# Fitting a nanobody to an ArsR-type domain

An arginine projects from a helix of the target, an HTH arsR-type domain-containing protein, and in the starting model all three CDR loops of a nanobody meet around it. Every structure and binding effect described here is computed rather than measured.

Target sequence: MTNIELHQDEASKAAAFLRSLGNEHRLQILCRLASGELNVGELHSTFSLSASAFSQHLAVLREQGLVQCRKEAQTIYYSIKDPDTLRFMQLLKDKFCPELPA

Starting nanobody: QVQLQESGGGLVQPGGSLRLSCAASGLISSVYLFSWYRQAPGKERELVATTFSGTDYTQYADSVKGRFTISRDNAKNTVSLQMNSLKPEDTAVYYCNLLYGVNYRVNEYWGQGTQVTVSS

Residues are numbered sequentially along each chain, not by an antibody scheme, which makes that arginine Arg87. Each variant mutates the current lead, the best nanobody so far.

## Around the target's Arg87 and Gln90

Applied to the starting design, T50A/E108Y is predicted to be binding-neutral. Binder Thr50 hydrogen-bonds to target Arg87, which alanine hardly reaches, but binder Gln59 picks up a bond to the arginine and may compensate. The new tyrosine rests against target Gln90, as the glutamate does. The starting design remains the current lead.

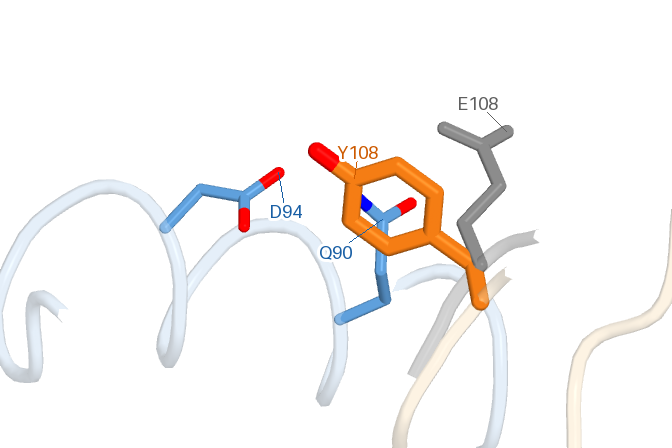
E108Y beside target Gln90 and Asp94, with the old side chain gray, the new one orange and target residues blue. Each close-up shows one of several predicted models, with close polar atoms joined by dashes; the discussion ignores those that don't recur across predictions.

Against the target, the L99A variant is predicted to perform far worse than the current lead. Binder Leu99, in CDR3, lies against target Arg87 and Gln90, and with alanine there is no reliable bound model. Those polar residues have greasy carbon stems, which a lone methyl group probably cannot cover.

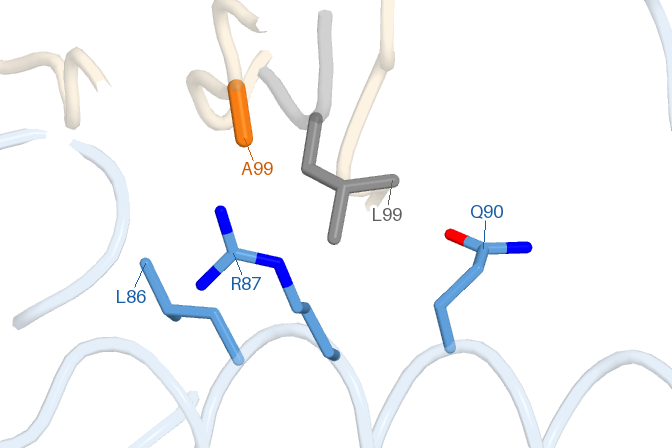
L99A with target Leu86, Arg87 and Gln90.

## The CDR2 patch and the CDR3 face

F52P/R105V makes the nanobody bind far worse in the prediction. In the current lead, binder Phe52 covers target Ile80, Lys81, Pro83 and Leu86, while binder Arg105 leans on target Lys93 and Leu100. The variant cannot be placed with confidence. Both side chains shrink and proline constrains the backbone, so either mutation could be responsible.

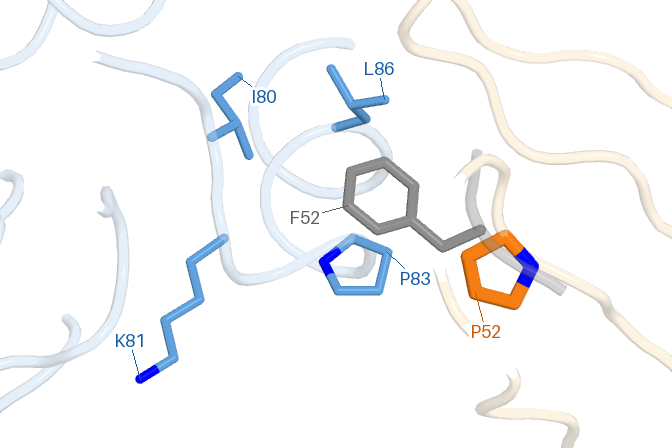
F52P among target Ile80, Lys81, Pro83 and Leu86.

Applied to the current lead, Y104L/V106A strongly disfavors predicted binding. Binder Tyr104 sits against target Cys31, Arg32 and Ser35, and binder Val106 against target Leu86, Met89 and Gln90. No dependable complex emerges, plausibly because CDR3 gives up packing surface against both helices at once.

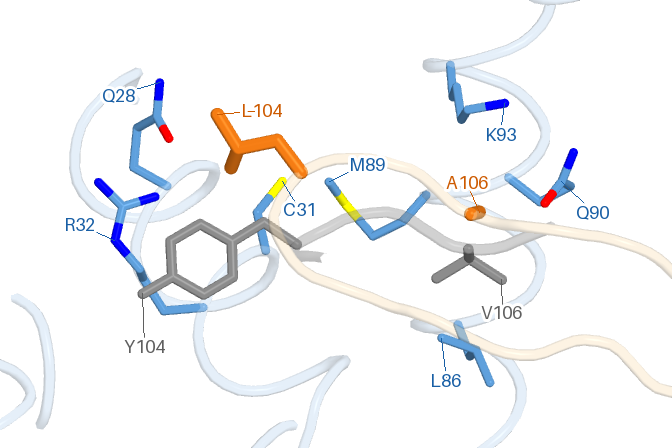
Y104L and V106A near target Cys31, Arg32, Leu86, Met89 and Gln90.

The T55I/V106Y variant is computed to perform far worse than the current lead. Binder Thr55 normally touches target Lys81, and the variant's own contacts are uncertain. Tyrosine may be too bulky for the valine's niche by target Leu86 and Met89, though the pairing leaves the cause open.

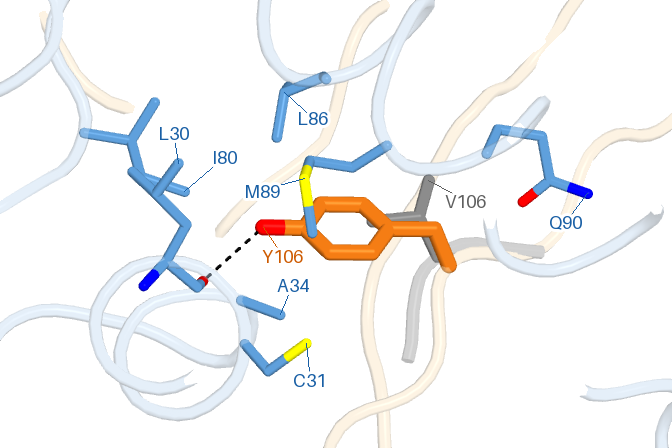
V106Y with target residues including Cys31, Ala34, Leu86, Met89 and Gln90.

F52V/N107K is expected to make the nanobody bind far worse, and yields no trustworthy placement. Valine is probably too short to span the target's Ile80 to Leu86 patch. Binder Asn107 only grazes target Lys93 and Ala102, but a lysine there could also bring positive charges together.

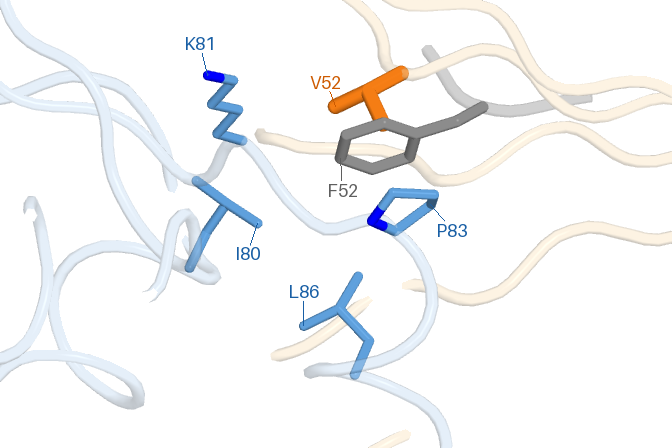
F52V facing target Ile80, Lys81, Pro83 and Leu86.

In the current lead, G54D/L99N strongly disfavors modelled binding. Binder Gly54 hydrogen-bonds through its backbone to target Gln68, and an added side chain might disturb that fit. Asparagine also puts a polar amide where leucine meets target Arg87 and Gln90. Without a reliable complex, both explanations are tentative.

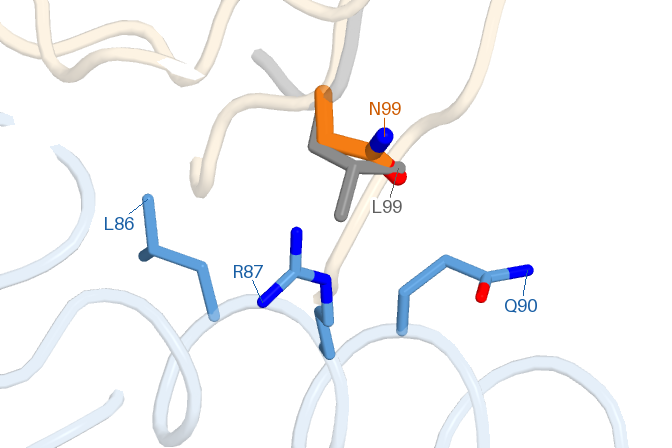
L99N laid onto the earlier design's pose, with target Leu86, Arg87 and Gln90.

The F52Y variant performs on par with the current lead in the prediction. The ring keeps its contacts with target Ile80, Pro83 and Leu86, loses Lys81 and gains a hydrogen bond to the Ile80 backbone. Elsewhere, binder Glu108 comes close to the like-charged target Asp94. Gains and losses may cancel, and the mutation is not kept.

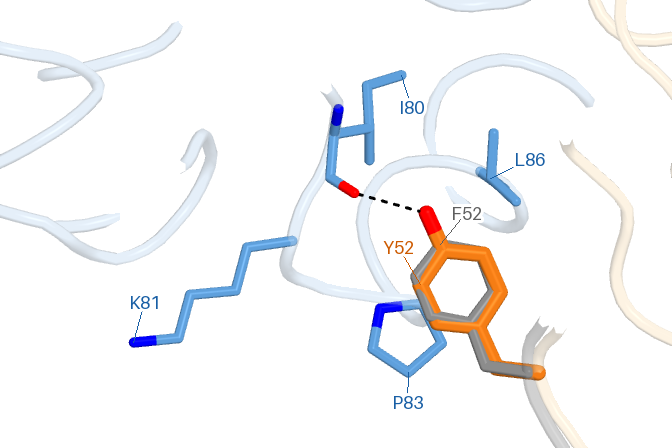
F52Y beside target Ile80, Lys81, Pro83 and Leu86.

F52M/R105F is predicted to make the nanobody bind better. Binder Met52 keeps the old ring's partners and adds target Asp82, perhaps because a flexible chain follows the surface more closely. Binder Phe105 meets target Lys93 and Leu100 as arginine did, but without a positive charge beside the lysine. Target Ser35 gains contact with binder Val31 and loses its hydrogen bond to the backbone of binder Tyr104. Neither mutation can take sole credit, and both carry forward into the current lead.

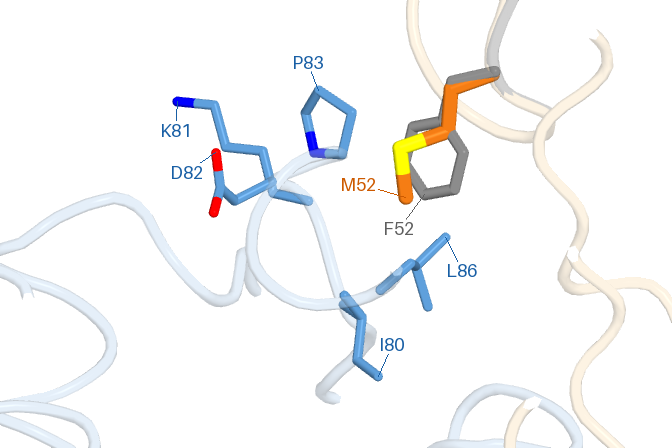
F52M with target Ile80, Lys81, Asp82, Pro83 and Leu86.

## Along CDR3

Applied to this new lead, V102S is computed to be binding-neutral. Valine and serine alike only brush target Ala34 and Ser35, so there is apparently little to gain or lose. The binder keeps Val102.

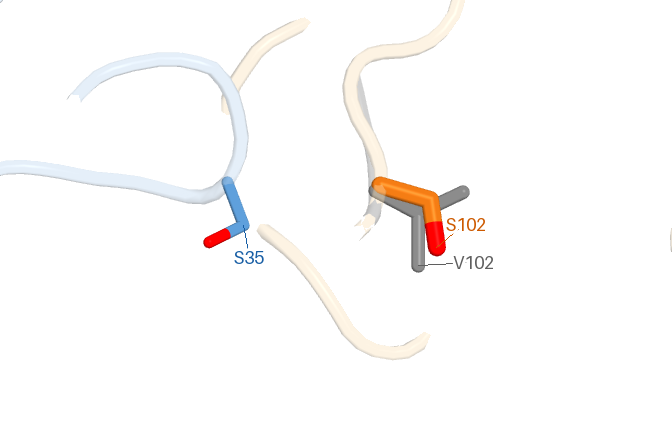
V102S near target Ser35.

The L99W variant is predicted to perform far worse than the current lead, with no convincing bound arrangement. Tryptophan is hydrophobic, but its double ring probably overfills the space against target Arg87 and Gln90. Together with the alanine result, this suggests a narrow size window.

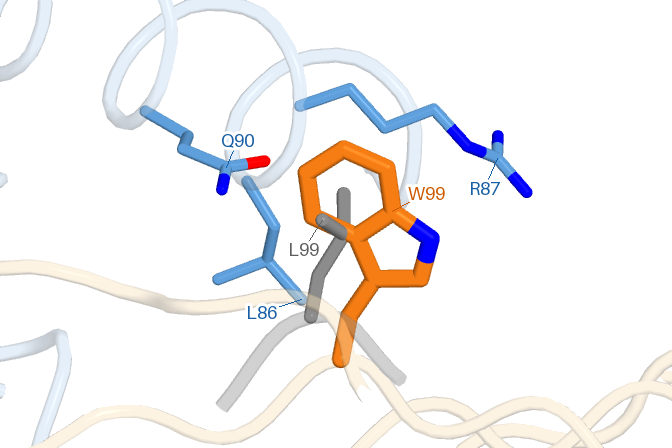
L99W beside target Leu86, Arg87 and Gln90.

E108Y, this time alone, makes the nanobody bind worse in the model. Tyrosine keeps contact with target Gln90 and removes a negative charge near target Asp94, while binder Leu99 gains contact with target Leu86. These changes look helpful, so the contacts do not explain the result. Glu108 stays in the binder.

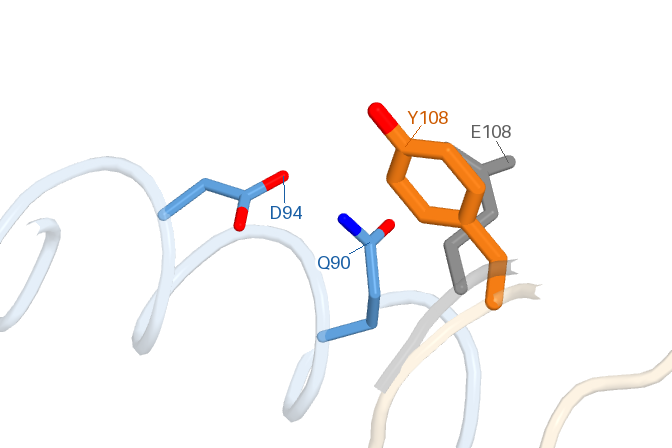
E108Y with target Gln90 and Asp94.

Applied to the current lead, V106N strongly disfavors predicted binding, and the nanobody's position becomes uncertain. Asparagine is close to valine in size, which points to polarity or shape as the problem. Beside target Leu86 and Met89, an amide would likely shed water without finding good hydrogen-bond partners in return.

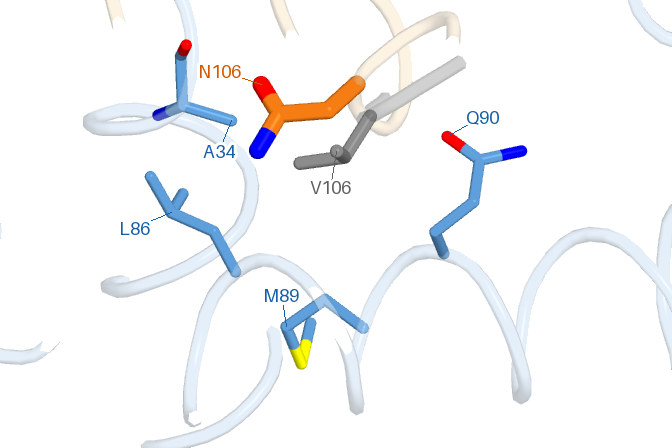
V106N among target Ala34, Leu86, Met89 and Gln90.

Against the target, the N107Y variant is predicted to perform better than the current lead. In that lead, binder Asn107 hydrogen-bonds to target Lys93 and touches Ala102. Tyrosine instead lies against target Lys93, Pro101 and Ala102, and hydrogen-bonds to the Pro101 backbone. Its longer reach and broad ring seem to engage the target's C-terminal tail more fully. This variant becomes the current lead.

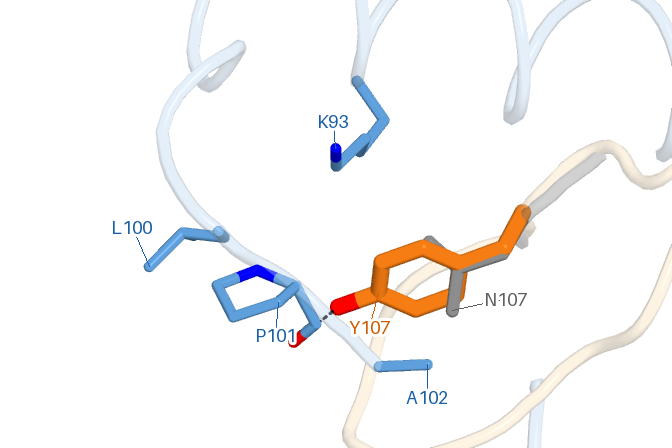
N107Y with target Lys93, Leu100, Pro101 and Ala102.

L99G is expected to make the nanobody bind far worse, and gives no credible complex. Glycine removes the whole side chain that rests on target Arg87 and Gln90, probably leaving a gap as alanine would, and it may also loosen the base of CDR3.

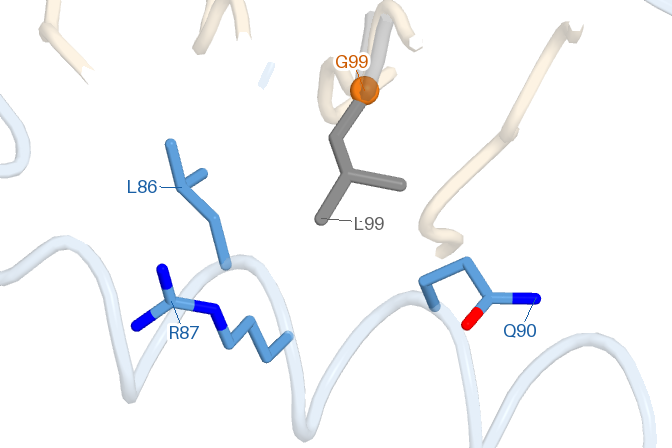
L99G laid onto the earlier design's pose, beside target Leu86, Arg87 and Gln90.

In the current lead, L99M/Y104F strongly disfavors computed binding. Both mutations look mild: methionine replaces a branched chain with an unbranched one at target Arg87 and Gln90, and phenylalanine drops only a hydroxyl near target Cys31 and Arg32. Yet the variant has no dependable placement. Leucine's shape, tyrosine's hydroxyl or both may matter.

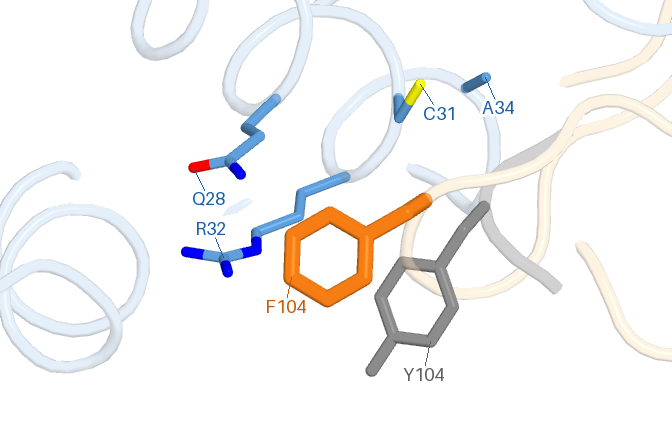
Y104F near target Gln28, Cys31, Arg32 and Ala34.

## CDR1 and the target's tail

The V31P/Y107F variant is predicted to perform worse than the current lead. Binder Val31 touches target Ala34, Ser35, Gly36 and Leu86, whereas proline keeps only Ala34. Binder Phe107 retains the tyrosine's packing and adds target Leu100, but has no hydroxyl to bond with the Pro101 backbone. Either loss could account for the decline, and neither mutation is kept.

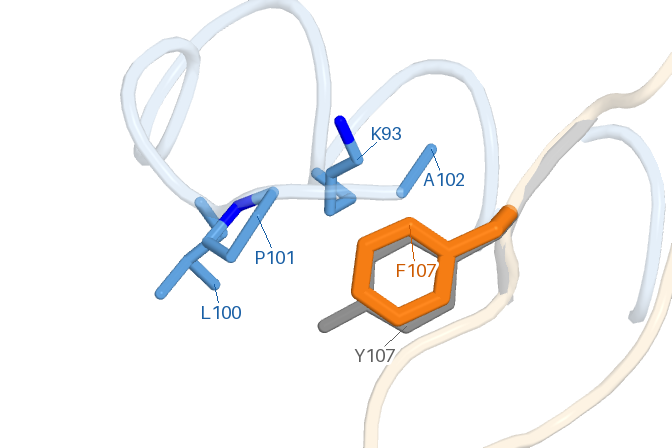
Y107F beside target Lys93, Leu100, Pro101 and Ala102.

## The whole interface

The best design overall carries F52M/R105F/N107Y. It is predicted to bind far better than the start, with moderate confidence in the modelled interface.

Final nanobody: QVQLQESGGGLVQPGGSLRLSCAASGLISSVYLFSWYRQAPGKERELVATTMSGTDYTQYADSVKGRFTISRDNAKNTVSLQMNSLKPEDTAVYYCNLLYGVNYFVYEYWGQGTQVTVSS

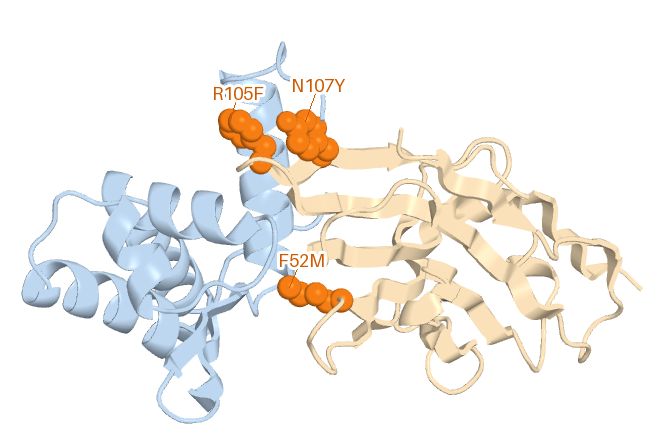
The final complex, with the target pale blue, the binder pale orange and side chains that differ from the start as orange spheres.

The predictions favor medium-sized, branched hydrophobic side chains against the target helix running through Leu86, Arg87, Met89 and Gln90, supplied by binder Leu99 and Val106. At binder position 52 they favor a long, largely nonpolar side chain over target Ile80 and Pro83. Phenylalanine and tyrosine do about equally well, and methionine does better when paired with Phe105, which lies by target Lys93, Cys97 and Leu100. At binder position 107 they favor tyrosine, offering both a ring and a hydrogen bond to the target's tail.

The changes to avoid, by these predictions, are much smaller or larger residues at binder position 99, a polar amide at 106 and tyrosine at 108. Binder Val31, Gly54 and Tyr104 are also best left alone, and short side chains kept out of position 52, though that evidence comes only from paired mutations.